Client: How can a nanobody grip a surface that mixes polar, charged and greasy side chains across strands, loops and a helical stretch? My target is the BamE domain-containing outer membrane protein assembly factor from Gammaproteobacteria.

Target: MSSVFSSRTGTEVTTEQLASFKFGKTTREDVVSAIGNPTRKSELMGKEIWTYYFTMSTALGANRDENTVFEFDKKGVLLNAYKAGAMPGDSGNPLLNAAGR

Starting nanobody: QVQLVETGGGLVQTGGSLRLSCKASGRTDNVNIMGWFRQAPGKERDFVAKINLYIDTTTYADSVKGRFTISRDNASNMVYLLMNNLKPEDTAVYYCAARTIFSRPGSGPESYDYWGQGTQVTVSS

Computed backbone of the complex, before any changes:
């Protein structure tokens, strides 16, 4: 797969793959069929959270850790999906978190 | 909110060993990577080692491979850095750091959202 100067571990979820999912319609089963099982399933505020971890590194020391997060409602329907990123000024406010984190 | 507390730093002679400990507390369920960085006076924080808590993979800086070992204890939310065959160039403040599944992509200190206070390691010749 990768040369001596790079290694890849986990599941890379591309922006094209993310765009193919439909919020409010895509199910857990649809996501598994498209990209496989998540690295970890967890729960946050009544939502089922799937995390796809991806990392790539090179012999020159470049490392990139990346998570792609899927949020499902209790019926297993996709509510949101995104590549994780830090928001400036983390408020800890659940309303702000729901709007953008 | 995640709090990290390091212990185990100190003064040791060249060739000696130390074990650093980092206890994570608070909302740790979404922490998926913990690691160690170090900072010598006048220098930037440099990566030392990390462990992915979801898949148990470890990564080390080239300068410490074969000498340092990162490990964890899920029951106590502890991450350890065993440092063997210490050298004067290992002298630094060592920081425990954590990333969550929501943290920005990256490899440097900027991609870690939570930090401990640091613990001094001094390796004398």
């Amino acid at each position: 797969m990768s040369s001596v100067f790079s290694s890849r571990t986990g599941t890379e979820v591309t922006t094209e793959q993310l765009a193919s999912f439909k919020f409010g319609k895509t199910t857990r089963e649809d996501v598994v069929s498209a990209i496989g099982n998540p690295t970890r399933k967890s729960e946050l505020m009544g939502k089922e959270i799937w995390t796809y971890y991806f990392t790539m590194s090179t012999a020159l020391g470049a490392n990139r850790d990346e998570n792609t997060v899927f949020e499902f409602d209790k019926k297993g329907v996709l509510l949101n999906a995104y590549k994780a990123g830090a928001m400036p000024g983390d408020s800890g406010n659940p309303l702000l978190n729901a709007a953008g984190r | 909110q995640v709090q990290l507390v390091e212990t185990g730093g100190g003064l040791v002679q060249t060739g000696g060993s130390l074990r650093l400990s980092c206890k994570a507390s608070g909302r740790t369920d979404n922490v998926n990577i913990m690691g160690w960085f170090r900072q010598a006076p006048g220098k930037e924080r440099d990566f030392v080692a990390k462990i992915n808590l979801y898949i148990d993979t470890t990564t080390y800086a080239d300068s410490v491979k074969g000498r340092f070992t990162i490990s964890r204890d899920n029951a106590s939310n502890m991450v350890y850095l065993l440092m063997n065959n210490l050298k004067p160039e290992d002298t630094a403040v060592y920081y425990c750091a954590a990333r969550t599944i929501f943290s920005r992509p990256g490899s440097g200190p900027e991609s870690y959202d939570y930090w401990g206070q640091g613990t001094q390691v001094t390796v004398s010749s």

Consultant: It has to bury greasy groups without stranding polar ones. All structures and outcomes here are computed, so experiments might disagree. Numbering runs sequentially along each chain, without an antibody scheme.

Client: The starting design has no reliable pose, so its CDR3 residue Phe102 has no known partners. Does F102W enhance affinity?

Consultant: Yes, predicted affinity is enhanced, making this the best design so far. Trp102 lies against target Leu44, Tyr82 and Gly92 to Pro94, hydrogen-bonds to Tyr82, and pairs backbones with Gly85. Its larger ring and NH donor probably anchor the loop.

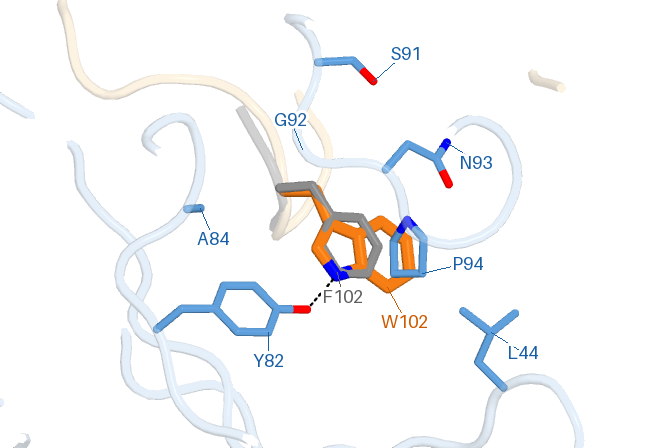
F102W near target Leu44, Tyr82 and Pro94, with the old side chain gray, the new one orange and target residues blue. These views use one predicted model apiece and draw its polar contacts as dashes; only those that persist from model to model count as bonds in the text.

Client: In CDR1, Arg27 rests on target Leu95 and Asn30 hydrogen-bonds to target Ser42. How does R27W/N30F fare against the best design so far?

Consultant: It fares better in the predictions, and both mutations carry forward. Trp27 covers target Leu44 and Leu95, Phe30 covers Ser42 and Leu44, and binder Pro105 reaches target Arg64. Burying leucines plausibly outweighs the lost hydrogen bond, though the credit is shared.

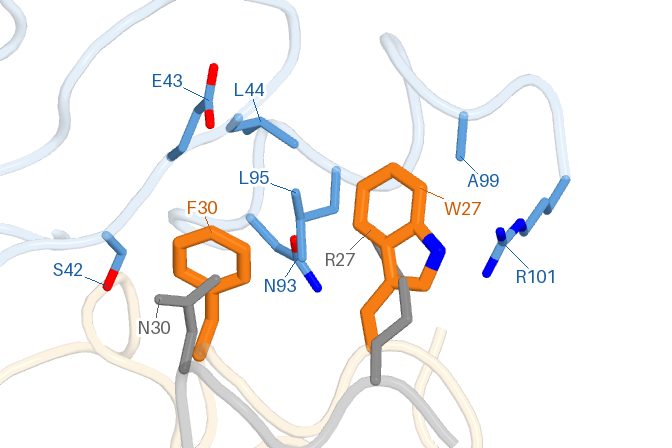
R27W/N30F with target Ser42, Leu44 and Leu95.

Client: Trp102 sits among target Leu44, Tyr82 and Gly92 to Leu95, while binder Asp113 grazes target Ser91. Should W102L/D113N bind worse?

Consultant: Yes, it is predicted to bind worse. Leu102 touches target Tyr82, Leu95, Leu96 and Ala99, and Asn113 has no lasting partner. Binder Asp29 and Phe30 gain contacts, but Trp27 leaves both leucines. Leucine's smaller size and inability to hydrogen-bond to Tyr82 may contribute.

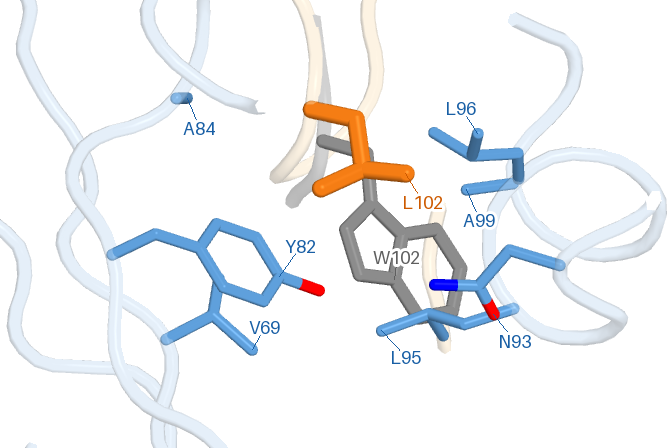
W102L with target Tyr82, Leu95, Leu96 and Ala99.

Client: Binder Ser107 touches target Asn63 and hydrogen-bonds to its backbone. Is binding up, down or flat after S107L?

Consultant: Down, by prediction. Leu107 meets target Asn63 and Asp65 without that bond, while binder Ile33 and Arg99 lose contacts with Asp65 and Trp27 leaves Leu44. A greasy side chain probably suits this polar edge poorly.

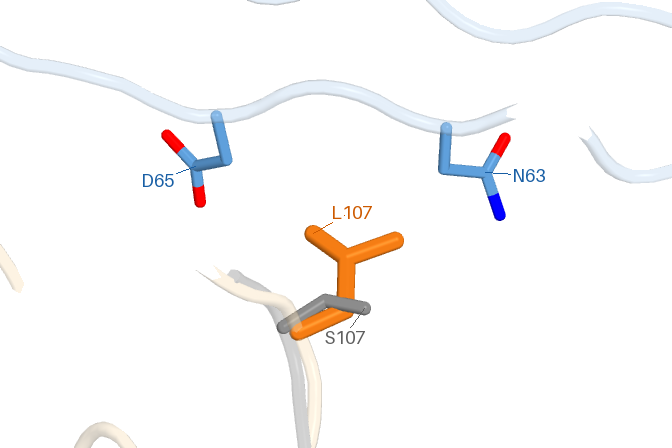
S107L with target Asn63 and Asp65.

Client: Binder Ile33 contacts target Tyr53 and Asp65. Binder Ile101 lies on target Thr51 and Val69, with a backbone hydrogen bond to Asn67. Does I33H/I101M damage the interface?

Consultant: Yes, predicted binding suffers badly, and no reliable pose remains. Compact, branched isoleucines may fit the strands better than polar histidine or flexible methionine, but either mutation could be responsible.

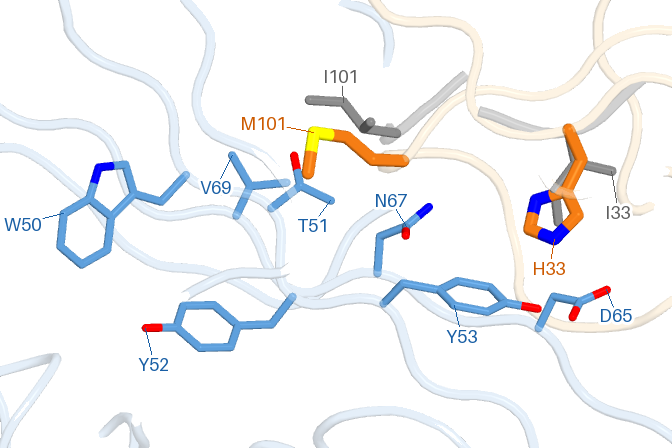
I33H/I101M laid onto the earlier pose, with target Thr51, Tyr53, Asp65 and Val69.

Client: CDR2's Tyr54 covers target Thr39, Arg40 and Thr51, and Ser107 still holds target Asn63. Any binding benefit from Y54F/S107R?

Consultant: None, it is a predicted liability. Phe54 keeps those partners, and Arg107 touches target Asn63 and hydrogen-bonds to target Ser57. However, the bond to Asn63's backbone goes, as do contacts from binder Trp27, Ile33 and Pro105. Arginine's bulk or the missing hydroxyl at 54 could be the cause.

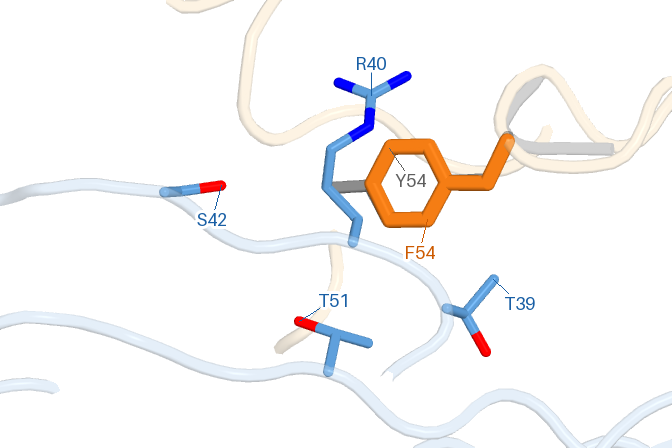
Y54F with target Thr39, Arg40 and Thr51.

Client: With Tyr54 on that same patch and binder Ser103 brushing target Ala84 and Gly92, does Y54W/S103T enhance affinity?

Consultant: Yes, modelled affinity is enhanced, and this becomes the best design so far. Trp54 keeps the same partners, and Thr103 skims target Ala84 and Gly85. Binder Thr57 gains target Thr9 and Thr55, and binder Thr59 gains Asn63, although Trp27 leaves Leu44 and Ile33 and Arg99 lose contacts with Asp65. A broader ring may seat CDR2 better, but threonine could also help.

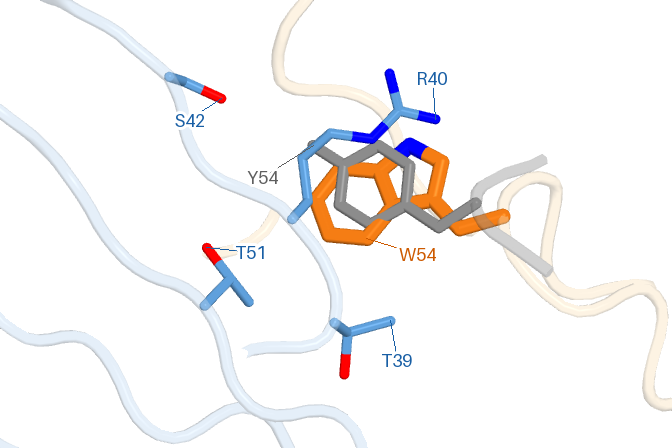
Y54W with target Thr39, Arg40 and Thr51.

Client: Binder Asn52 leans on target Tyr53. How does the N52I mutant fare?

Consultant: It fares far worse computationally. Ile52 still touches Tyr53 and binder Trp27 regains Leu44, but binder Thr57 and Thr59 lose their contacts. Asparagine may support the shape of CDR2.

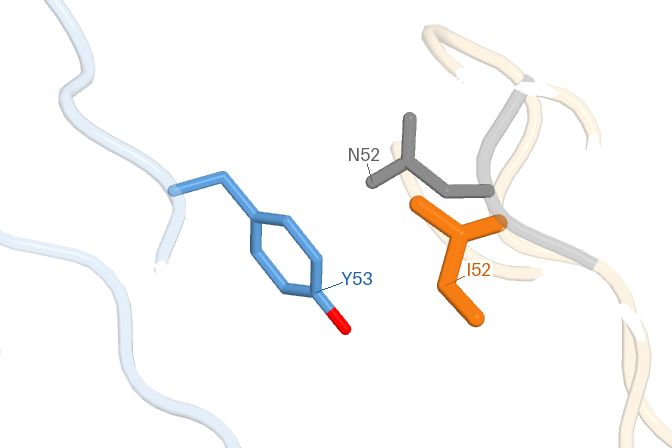
N52I with target Tyr53.

Client: In CDR3, Gly106 only brushes target Asp65, and Asp113 brushes target Asn93 and Leu96. Should G106R/D113S bind worse?

Consultant: Yes, far worse, according to the prediction. Neither new residue finds a stable partner. Binder Tyr114 leaves target Leu96 and Thr57 leaves target Thr9, though Trp27 regains Leu44. The loop may need glycine's flexibility or aspartate's charge.

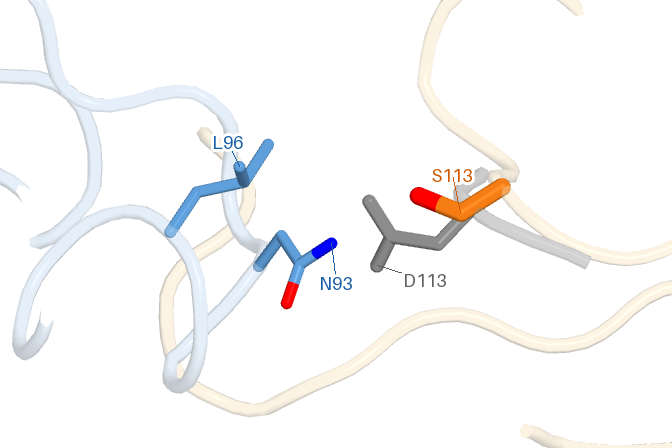
D113S with target Asn93 and Leu96.

Client: Binder Phe30 covers target Ser42 and Leu44. Up, down or flat after F30V?

Consultant: Predicted binding is sharply down. Val30 makes no lasting contact, and binder Trp27 reaching Leu44 does not compensate. This lone mutation suggests that the position needs reach as well as greasiness.

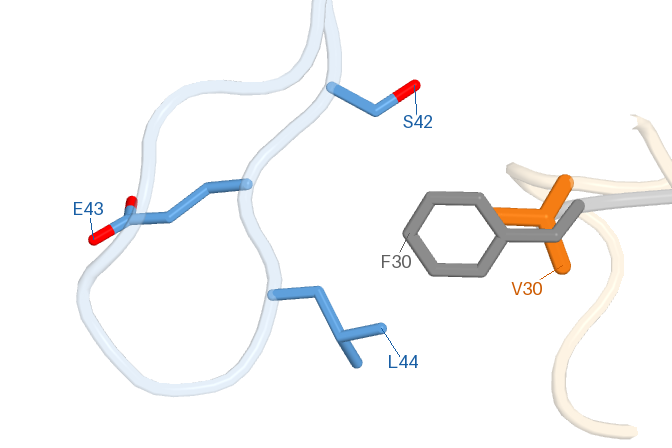
F30V with target Ser42, Glu43 and Leu44.

Client: Binder Asn52 touches target Tyr53, and Thr103 skims target Ala84 and Gly85. Does N52D/T103S damage the interface?

Consultant: Yes, modelled binding suffers severely, with no dependable pose. Serine at 103 allowed a pose earlier, so I suspect the new charge at 52, though it is not isolated.

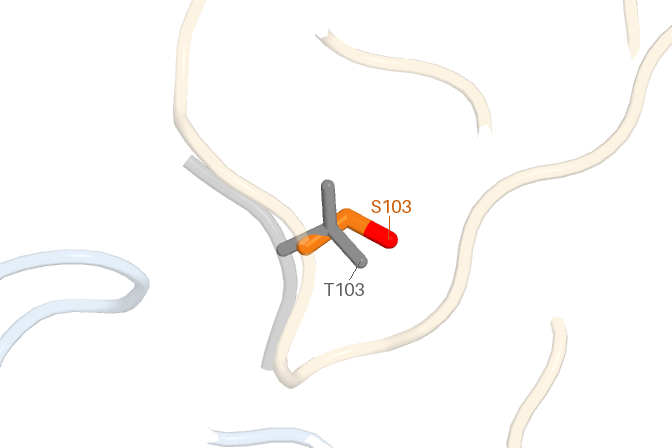
T103S laid onto the earlier pose, with no target residue close enough to draw.

Client: In the best design so far, Ser107 has no lasting target contact. Any benefit from S107T?

Consultant: No predicted benefit and no harm, so serine stays. Thr107 also remains unengaged, and one extra methyl probably disturbs little.

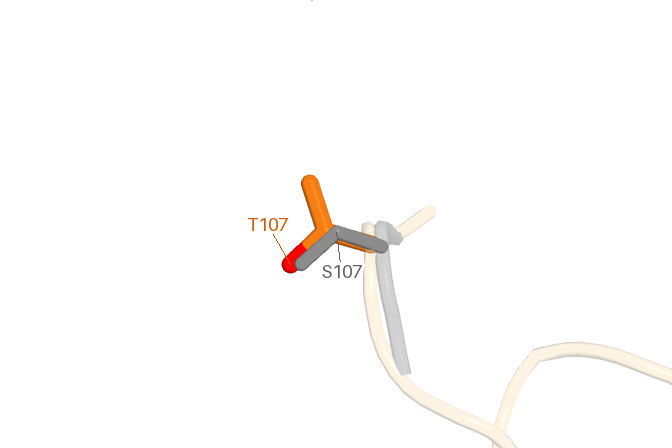
S107T, with no target residue close enough to draw.

Client: Binder Asn32 hydrogen-bonds to target Asn67, and binder Pro105 rests on target Asp65 and Glu66. Does N32R/P105L enhance affinity?

Consultant: No, predicted affinity is greatly diminished, and the pose becomes unreliable. Arginine may be too long for that hydrogen bond, or CDR3 may miss proline's rigidity.

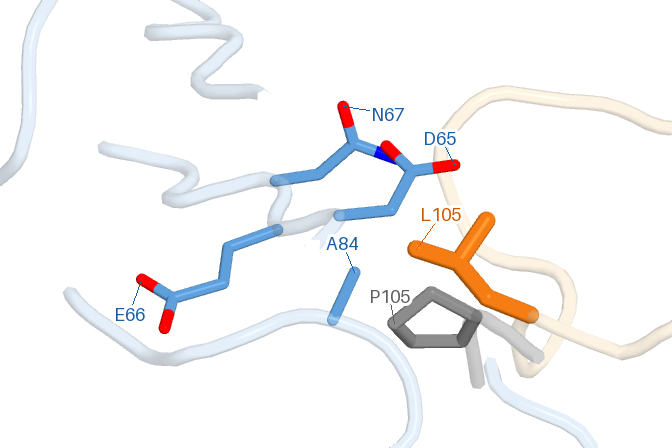
P105L with target Asp65, Glu66 and Asn67.

Client: Binder Trp54 covers target Thr39, Arg40 and Thr51, while Trp102 nestles among target Leu44, Tyr82 and Pro94. How does W54F/W102D fare?

Consultant: It fares far worse in the model, with no trustworthy pose. Putting a small, charged side chain into a largely nonpolar site is the likelier cause, since Phe54 allowed a pose before.

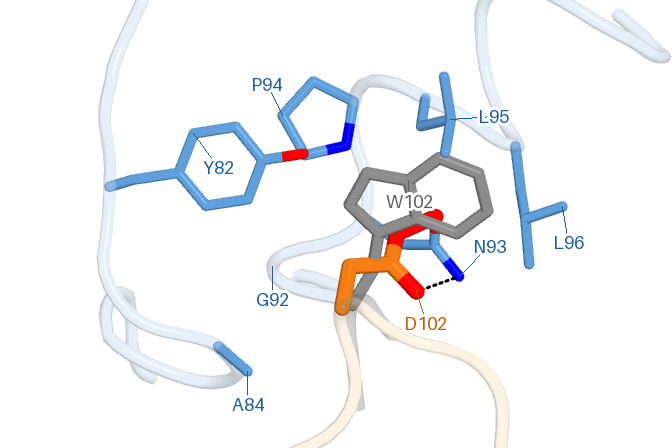
W102D with target Tyr82, Pro94 and Leu95.

Client: Binder Ile33 touches target Tyr53, and binder Arg104 touches target Gly85. Should I33Y/R104Q bind worse?

Consultant: Yes, it is expected to bind far worse. Tyr33 hydrogen-bonds to target Tyr53 and Asp65, and Gln104 keeps Gly85, yet binder Thr57 and Thr59 lose their partners. Tyrosine may push CDR2 away, or the lost charge may matter. Extra hydrogen bonds guarantee nothing.

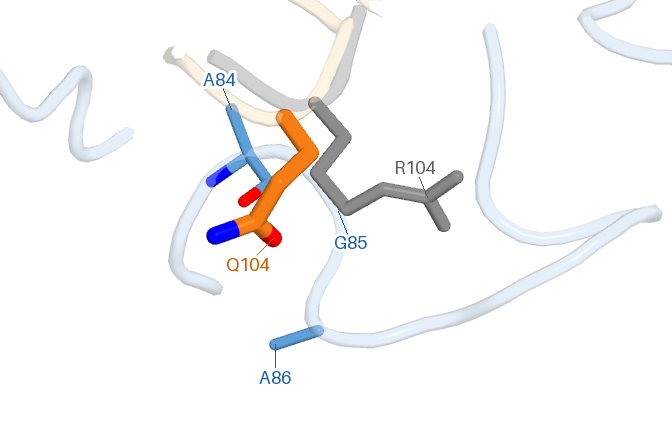
R104Q with target Ala84, Gly85 and Ala86.

Client: Take Trp54, on target Thr39, Arg40 and Thr51, and Thr103, skimming target Ala84 and Gly85. Up, down or flat after W54F/T103S?

Consultant: Down, in the computed comparison. Both positions keep their partners. Binder Ile33 and Gly106 gain contacts with target Asp65, but Arg99 loses its salt bridge there and Thr57 loses target Thr9 and Thr55. This supports the Trp54 and Thr103 pair without separating their roles.

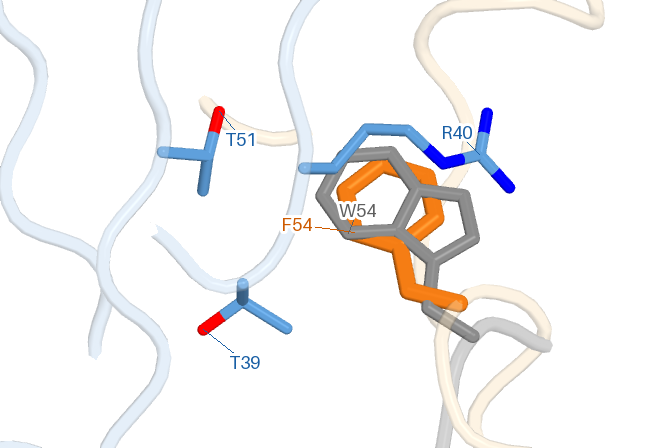
W54F with target Thr39, Arg40 and Thr51.

Client: Binder Thr59 touches target Asn63, and Ile101 lies on target Thr51 and Val69, its backbone bonded to Asn67. Does T59D/I101F damage the interface?

Consultant: Yes, predicted binding suffers greatly. Yet Asp59 hydrogen-bonds to Asn63, Phe101 keeps its partners and adds target Ile49, and binder Phe30 trades Ser42 for Leu95. These contacts do not explain the drop.

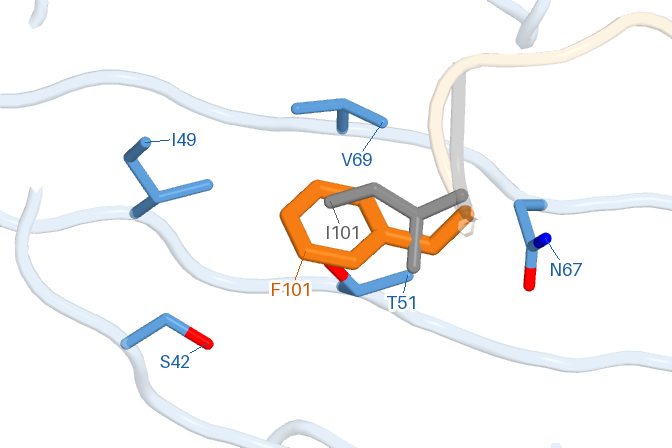
I101F with target Ile49, Thr51, Asn67 and Val69.

Client: Binder Asn32 and Ile101 both hydrogen-bond to target Asn67, with Ile101 also on Thr51 and Val69. Any benefit from N32Q/I101W?

Consultant: None, it is a large predicted liability. Both bonds survive and Gln32 touches target Tyr53, but the pose shifts. Trp101 trades Thr51 and Val69 for target Pro94, binder Phe30 loses both partners, and Thr57 leaves target Thr55. The larger side chains probably do not fit.

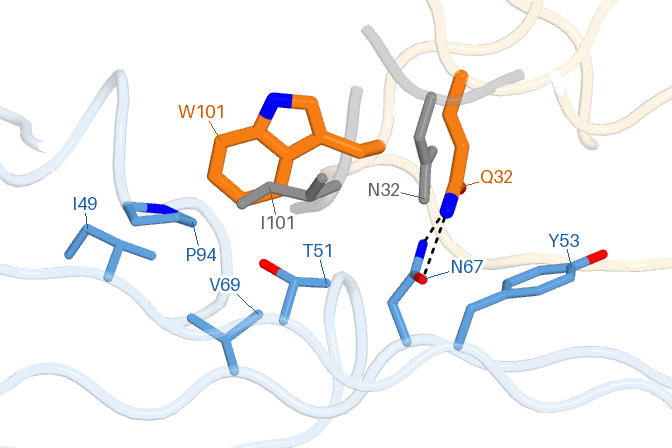
N32Q/I101W with target Thr51, Tyr53, Asn67, Val69 and Pro94.

Client: Binder Trp102 contacts target Leu44, Tyr82, Gly85 and Gly92 to Pro94, and Arg104 touches Gly85. Does W102Q/R104T enhance affinity?

Consultant: No, predicted affinity is much diminished. Gln102 keeps the hydrogen bonds to Tyr82 and Gly85 and touches target Leu96, but gives up the other ring contacts. Thr104 only grazes target Ala84 and Gly85, binder Ile101 loses its bond to Asn67, and Tyr114 leaves Leu96. Hydrogen bonding probably cannot replace the ring, though losing arginine may contribute.

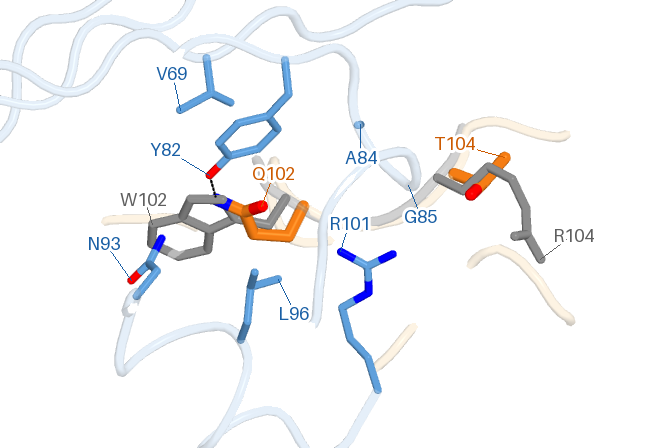
W102Q/R104T with target Tyr82, Ala84, Gly85 and Leu96.

Client: Which design comes out best overall?

Consultant: The mutant carrying R27W/N30F/Y54W/F102W/S103T, which has a confidently modelled interface and is predicted to bind far better than the start.

Final nanobody: QVQLVETGGGLVQTGGSLRLSCKASGWTDFVNIMGWFRQAPGKERDFVAKINLWIDTTTYADSVKGRFTISRDNASNMVYLLMNNLKPEDTAVYYCAARTIWTRPGSGPESYDYWGQGTQVTVSS

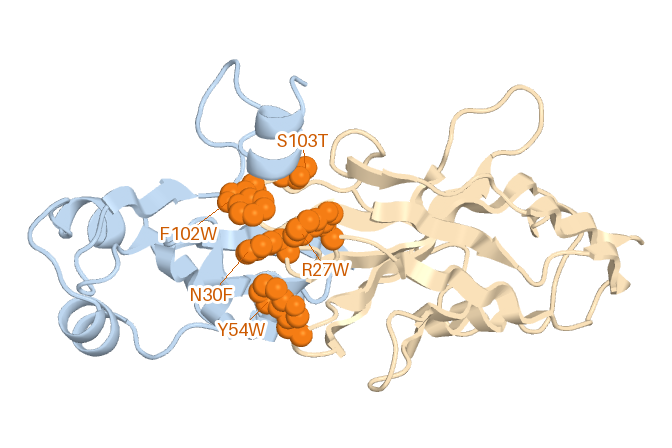
The final complex, with the target pale blue, the binder pale orange and side chains that differ from the start as orange spheres.

Client: So what does this target want from a binder?

Consultant: The predictions favor large aromatics at the binder's main contact points. Trp102 supplies both a broad ring and a hydrogen bond beside target Tyr82, and Phe30 reaches Ser42 and Leu44. Those two have support from single mutations. Trp27 on target Leu95, and Trp54 on target Thr39, Arg40 and Thr51, are favored only as members of pairs, the latter with Thr103.

Between them, the predictions favor keeping compact binder residues: Ile101 on target Thr51 and Val69, Ile33 and Asn52 on target Tyr53, and Asn32 bonded to target Asn67. Binder Lys50 and Arg99 form salt bridges with target Asp65, though neither is varied here.

They disfavor shrinking 30 or 102, making 52 greasy, and putting leucine at 107, where serine or threonine serves. Less certainly, because those mutations come in pairs, they disfavor enlarging 32, 33 or 101 and replacing Arg104, Pro105, Gly106 or Asp113. A new contact is worth little if the neighboring loops lose theirs.